# Shaping a nanobody against a YCII-related protein

A helical surface that mixes greasy side chains with charged ones poses an awkward problem: a binder must cover the nonpolar patches without stranding the charges beside them. The YCII-related domain-containing protein from Suillineae offers such a site, flanked by loops.

Target sequence, possibly one domain of the protein: MKMHHYMVWAPDYTDEGALARRMAIRPKHFIDVNKIIKQGVLKAAGGLLAPESQDAEPQDRKFVGSALIYEAESFEEARRLVEADVYWKENVWDKEKLVILPILMATTLPERAGVTQPMSEGQD

Starting nanobody: QVQLQESGGGLVQAGGSLRLSCAASGNTSSIDSYGWYRQAPGKEREFVAGIAKGVSRYADSVKGRFTISRDNAKNTVYLQMNSLKPEDTAVYYCAAMLNVGFVSYWGQGTQVTVSS

Predicted structure:
């Protein structure tokens, strides 16, 4: 089966409760995302920051969305992965602004992505 | 750095209640959310509940039975578990999450056993 890569730009909703919704469901998002990282499905991901907060202390950072690269067999599968994400389901990602496009990678992607920090302080 | 310590686990009969506590110490001002997870033997760790700034979310399997709450004065997060079922048996973990990357701090876990 031929696999493709899909870039997702997922802006968050901007209502006053949006950030709190993101943070309250992030524990579930974190577990779910880790599973698909280990499966080699999610190749890159991160939270997008407002430019004025890129050097802010963690508690002062202003999240405005997410950016992701999925590996999937089709656009429909990539859309299914997006819509299965709790950030979609819990109205963190703005459903009207979210963009999915196939991306022709000019640089390599790993078979499995690494995470910037481990899930636990102990052994796993 | 943040340290988390769970307490309140134990053995309880089905239909009973327990309240788990998670005391946070260290640089707690950097924490944007707390979560409770659980792991039964031979199963993957799963999400139970999360809380940030007065907003809470729950796994479908516990919604209506469990309540997550926070006492800012004590830097403690609670999980009130009512109407417990044998399938709720697991080690329960508290986690604190920073808002950058997938940084988290984990507690050691507390055993909850629900007997029929």

All structures here are computer models, and every effect on binding is a prediction from them rather than a measurement. Numbering is sequential along each chain, not by an antibody scheme.

At the start, the nanobody's three binding loops (CDR1 to CDR3) and framework meet the target mainly from Ala20 to Ile31. Each mutant is made from, and compared with, the best design so far, called the baseline.

## G50R/S104T

Gly50 in CDR2 grazes target Ala24 and Pro27, while Ser104 in CDR3 brushes target Phe30. Predicted affinity decreases sharply, and the mutant cannot be placed reliably. Arginine may be too large for the space glycine leaves, though either substitution could be responsible.

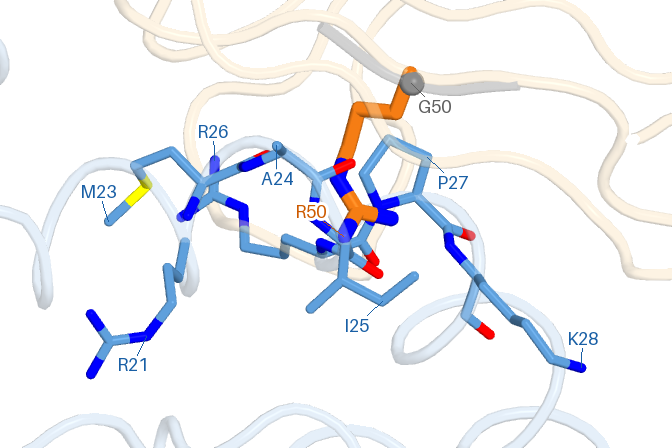
G50R laid onto the baseline pose near target Ala24 and Pro27, with the old residue gray, the new side chain orange and target residues blue. Only one of the repeated predictions is pictured each time, with dashes for its possible hydrogen bonds; only those that persist from model to model count as bonds in the text.

## M97R

Met97 in CDR3 rests against target Arg26, Pro27 and Phe30. Arginine here is expected to reduce affinity greatly, and no dependable binding arrangement emerges. It probably brings a positive charge into a largely nonpolar contact, next to the target's own arginine.

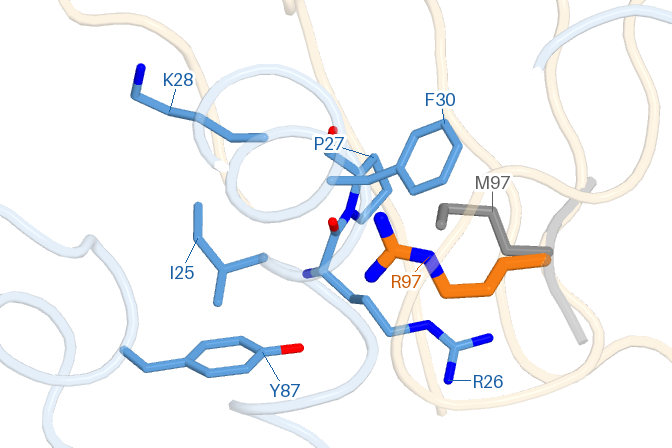
M97R laid onto the baseline pose beside target Arg26, Pro27 and Phe30.

## S104A

Ser104, in marginal contact with target Phe30, loses its hydroxyl. The modelled interface improves, and S104A enters the baseline. Ala104 settles against the ring, which plausibly prefers a methyl group to a polar one. Nearby, nanobody Phe102 reaches target Ala45, and nanobody Ser33 trades its contacts with target Met23 for one with Pro27.

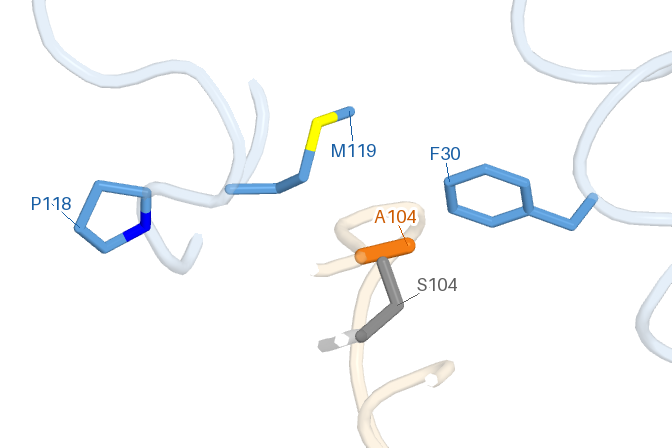
S104A with target Phe30, Pro118 and Met119.

## S30R

Ser30 in CDR1 just reaches target Pro58. Predicted affinity is essentially unchanged, so the baseline stands. Arg30 lies against the proline, and nanobody Ser33 regains a hydrogen bond to the backbone of target Met23, but these additions bring no evident benefit.

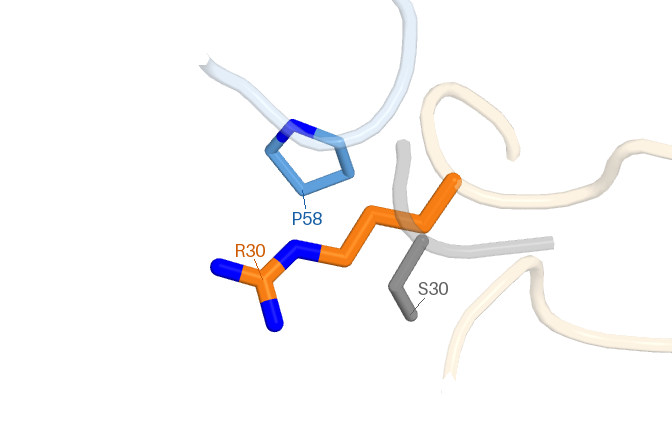
S30R beside target Pro58.

## F102I

Phe102 in CDR3 nestles among target Phe30, Val33, Ile37 and Ala45, and its backbone hydrogen-bonds to target Asn34. The modelled interface deteriorates severely. Of these partners, Ile102 retains only Phe30. Being hydrophobic is apparently not enough: the shorter, branched side chain lacks the ring's reach.

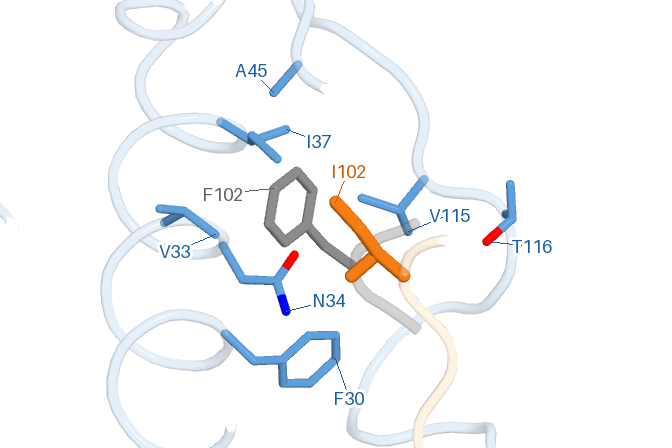
F102I among target Phe30, Val33, Asn34, Ile37 and Ala45.

## G50H

Gly50, lightly touching target Ala24 and Pro27, now becomes histidine. A large decrease in predicted affinity follows. His50 meets target Met23, but the nanobody shifts, and its framework Tyr37 loses both a hydrogen bond to the target Pro27 backbone and contact with target Ile31. As with arginine, the likely trouble is bulk.

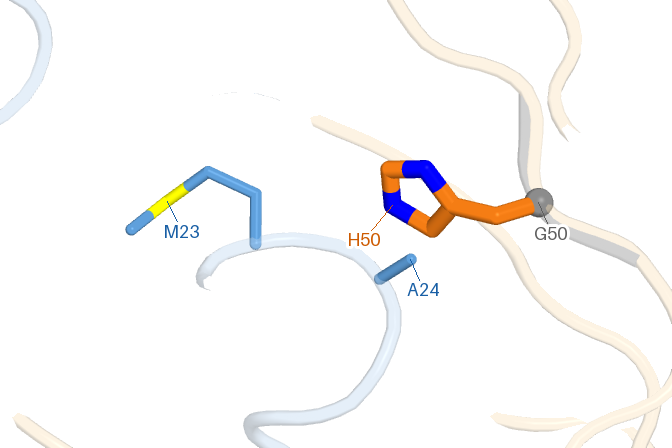
G50H near target Met23 and Ala24, with the old binder laid onto the new pose.

## V55M/F102K

Val55 in CDR2 covers target Ala20 and Ala24, and Phe102 occupies the hydrophobic patch around target Phe30. This pair is expected to reduce affinity drastically, and the model finds no convincing placement. Lysine is a poor chemical match for that patch, although methionine's share cannot be separated.

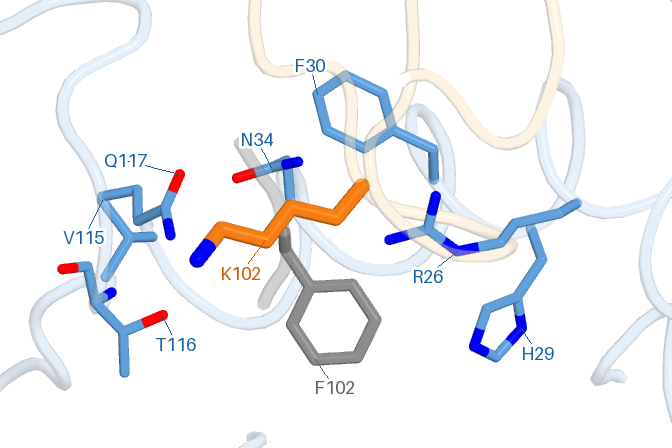
F102K laid onto the baseline pose near target Arg26, Phe30 and Asn34.

## S29T

Ser29 in CDR1 skims target Gln59. The modelled interface is neither better nor worse, and serine stays. Thr29 makes the same faint contact, suggesting that the extra methyl has little to bury itself against.

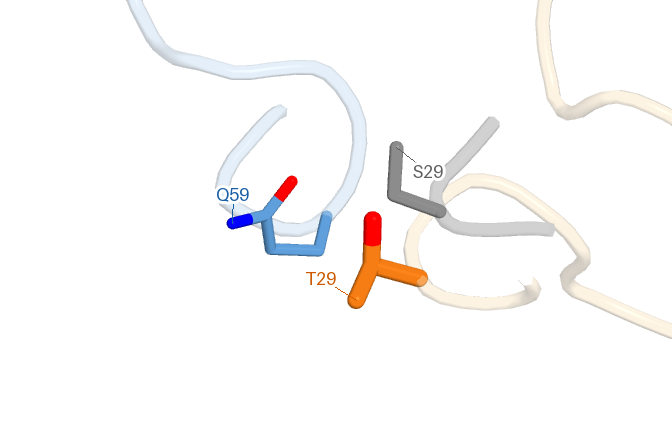
S29T beside target Gln59.

## I51V

Ile51 in CDR2 makes only glancing contact with target Ala24. Predicted affinity holds steady, leaving the baseline as it is. Val51 is similarly remote, so the missing carbon probably contributes little to the interface.

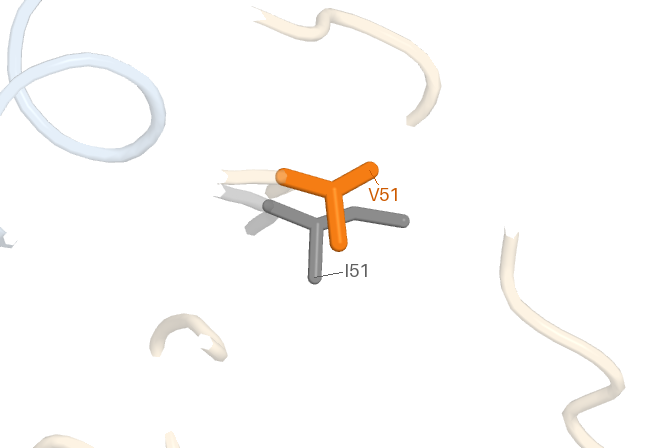
I51V, with no target residue close enough to be drawn.

## V103K

Val103 in CDR3 lies along target Val115, Gln117 and Pro118. Lysine has no appreciable effect on predicted affinity and is not adopted. Lys103 keeps only Gln117, while nanobody Asn99 gains contact with target Phe63. The charge may be tolerated because it can face solvent in this arrangement.

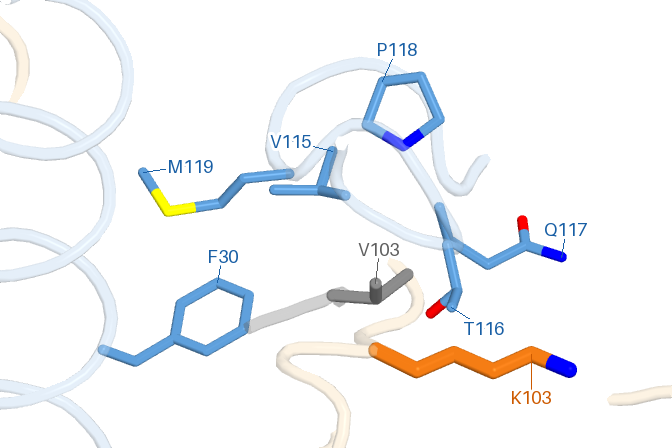
V103K alongside target Val115, Gln117 and Pro118.

## G35S

Gly35 in CDR1 sits at the edge of contact with target Pro27. With serine, the modelled interface deteriorates markedly. Ser35 presses against the proline, while nanobody Ser33, Phe102 and Val103 lose their respective contacts with target Pro27, Ala45 and Pro118. Even a small side chain seems to act as a wedge.

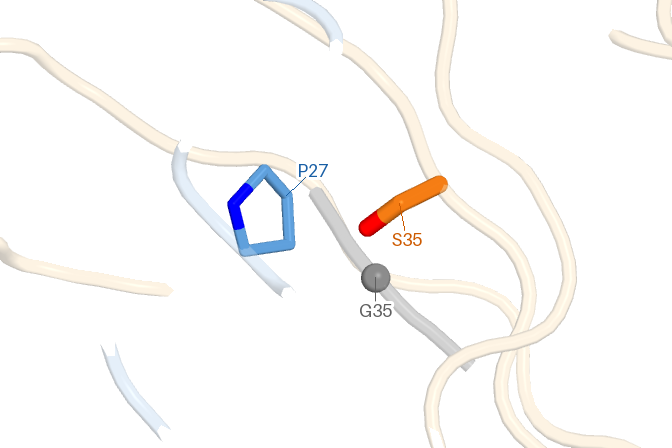
G35S next to target Pro27.

## G35H/L98F

Gly35 lies near target Pro27, and Leu98 in CDR3 hydrogen-bonds through its backbone to target Arg26. Predicted affinity decreases steeply, with no trustworthy model of the complex. Crowding by histidine would fit the serine result, but the effect of Phe98 remains unknown.

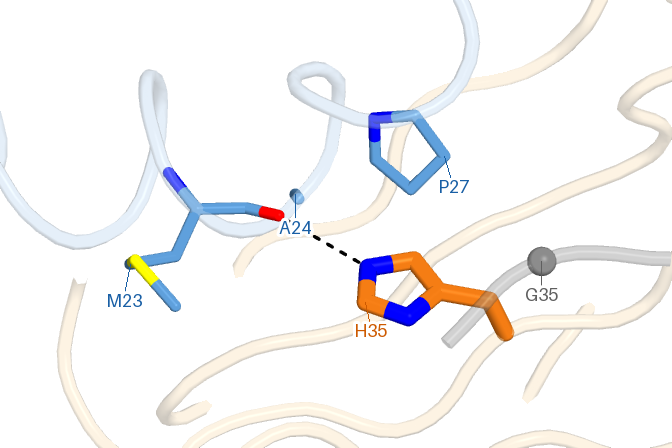
G35H near target Met23, Ala24 and Pro27.

## K53Y/M97L

Lys53 in CDR2 has no consistent partner, while Met97 contacts target Pro27 and Phe30 in the baseline. Together the substitutions are expected to enhance affinity, and both are carried forward. Tyr53 lies against target Ala20 and Met23, and Leu97 spans target Arg26, Pro27 and Phe30. Better nonpolar coverage is the likely reason, though this mutant cannot apportion the credit.

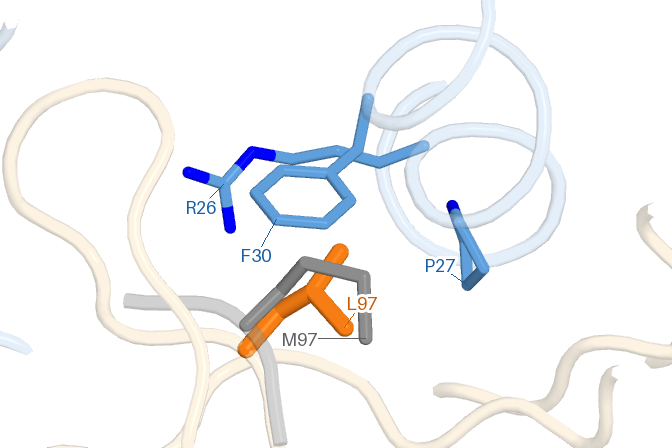
M97L against target Arg26, Pro27 and Phe30.

## V103K with Tyr53 and Leu97

In the new baseline, Val103 leans on target Pro118. This time lysine causes a large decrease in predicted affinity. Lys103 only brushes target Asn34, and the nanobody moves, taking its Ser33 and Tyr37 off target Pro27. The contacts do not explain why the two backgrounds differ, but a substitution tolerated in one design need not be tolerated in another.

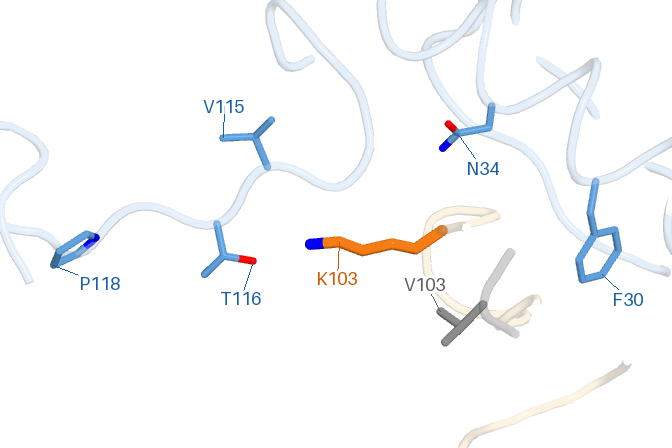
V103K with target Asn34, Val115, Thr116 and Pro118.

## R57Y/L97I

Arg57 in CDR2 lies over target Ala24 and Ile25 and forms a salt bridge with target Glu90. Leu97 touches target Arg26, Pro27 and Phe30. The modelled interface deteriorates greatly. Tyr57 extends to target Lys28 and Val86 but offers Glu90 only a hydrogen bond, while Ile97 loses Phe30. Either the missing charge pair or the altered branching could outweigh the wider contact.

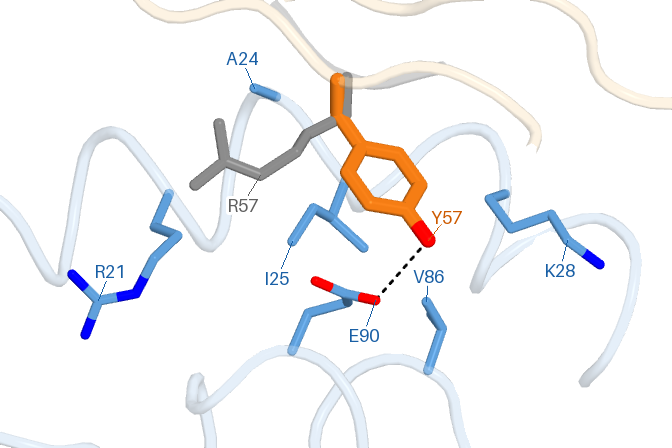
R57Y among target Ala24, Ile25, Lys28, Val86 and Glu90.

## Y53N/V100L

Tyr53 covers target Ala20 and Met23, and Val100 in CDR3 loosely approaches target Arg26, Arg61 and Thr116. Predicted affinity decreases. Asn53 finds no lasting partner, nanobody Val55 loses target Ala20, and Leu100 remains peripheral. Losing the ring is the more plausible cause, though it is not isolated here.

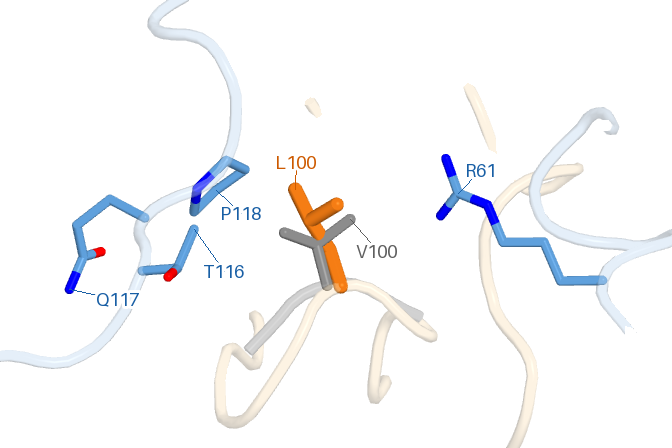
V100L near target Arg61 and Thr116.

## D32V/Y53F

Asp32 in CDR1, salt-bridged to target Arg26 in the starting design, now only grazes it and Met23. Tyr53 rests on target Ala20 and Met23. The mutant is expected to reduce affinity substantially and yields no reliable complex. Asp32's charge or Tyr53's hydroxyl may matter, but the baseline contacts do not account for so large an effect.

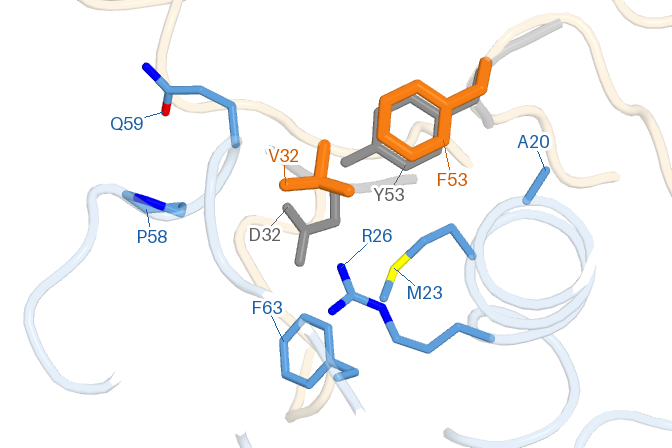
Y53F and D32V with target Ala20, Met23, Arg26 and Pro58.

## V100I/Y105F

Val100 hovers near target Arg26, Arg61 and Thr116, while Tyr105 in CDR3 contacts target Ser120. Predicted affinity stays level, and neither substitution is kept. Ile100 remains loosely engaged and Phe105 has no regular partner, suggesting that these side chains bear little of the load.

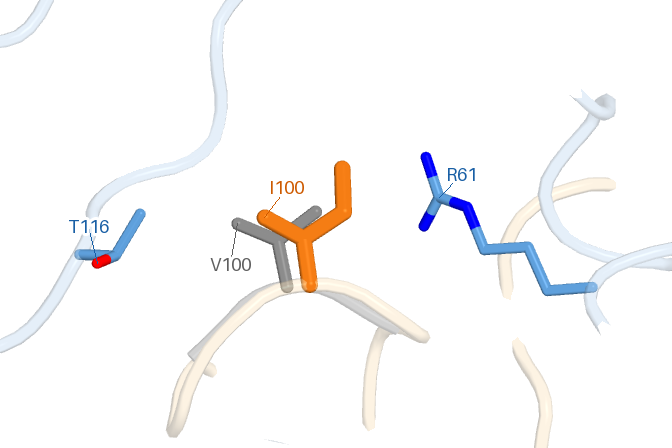
V100I near target Arg61 and Thr116.

## Y53I

Tyr53, against target Ala20 and Met23, is now replaced alone. The modelled interface deteriorates. Ile53 makes no sustained contact, and nanobody Phe47 loses target Ile25. This supports a contribution from tyrosine itself, probably because it reaches a surface that lysine, asparagine and isoleucine all fail to engage.

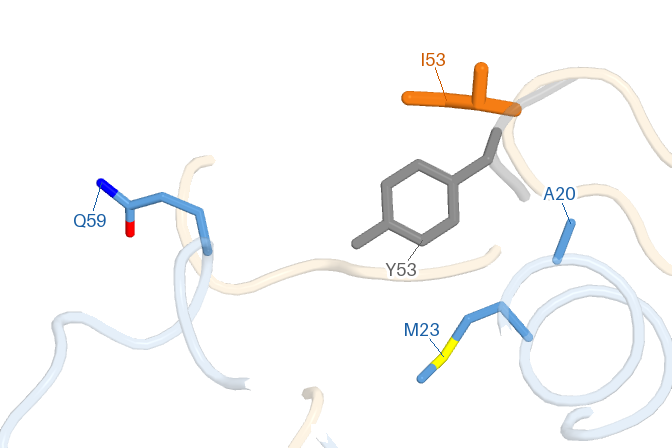
Y53I near target Ala20 and Met23.

## The resulting design and what the target wants

The best design carries K53Y/M97L/S104A. Its predicted affinity increases greatly over the start, although the modelled interface is only moderately confident.

Final sequence: QVQLQESGGGLVQAGGSLRLSCAASGNTSSIDSYGWYRQAPGKEREFVAGIAYGVSRYADSVKGRFTISRDNAKNTVYLQMNSLKPEDTAVYYCAALLNVGFVAYWGQGTQVTVSS

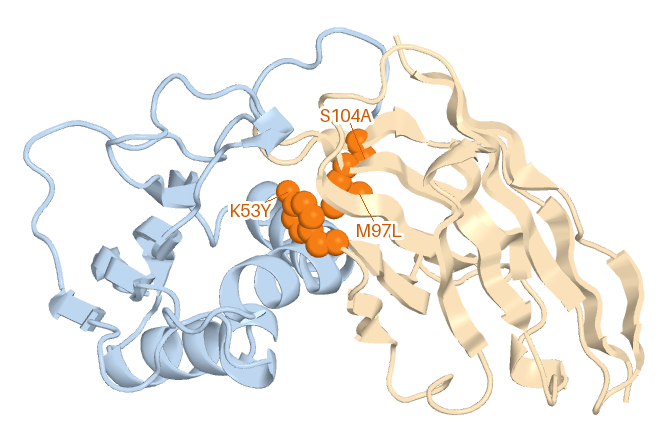
The final complex, with the target pale blue, the nanobody pale orange and side chains that differ from the start as orange spheres.

The predictions favor well-fitted nonpolar side chains around target Pro27 and Phe30. On the nanobody, this means leucine at 97, alanine at 104 and a phenylalanine at 102 that reaches on to target Val33, Ile37 and Ala45. Tyrosine at 53 is favored over target Ala20 and Met23, with valine at 55 beside it.

Framework Tyr37 and Phe47 also cradle target Pro27, and the CDR3 backbone hydrogen-bonds to target Arg26, Asn34 and Arg61. Nanobody Arg57 and Glu44 pair with target Glu90 and Lys35, respectively, though neither salt bridge is tested alone.

The models argue for keeping glycine at nanobody positions 35 and 50, where the target appears to leave little room. They disfavor positive charge at 97, smaller side chains in place of the rings at 53 and 102, and lysine at 103 in the final background. The substitutions tried at 29, 30, 51, 100 and 105 offer no predicted gain. Overall, the predictions favor covering the target's nonpolar patches while leaving its helical surface room to sit close.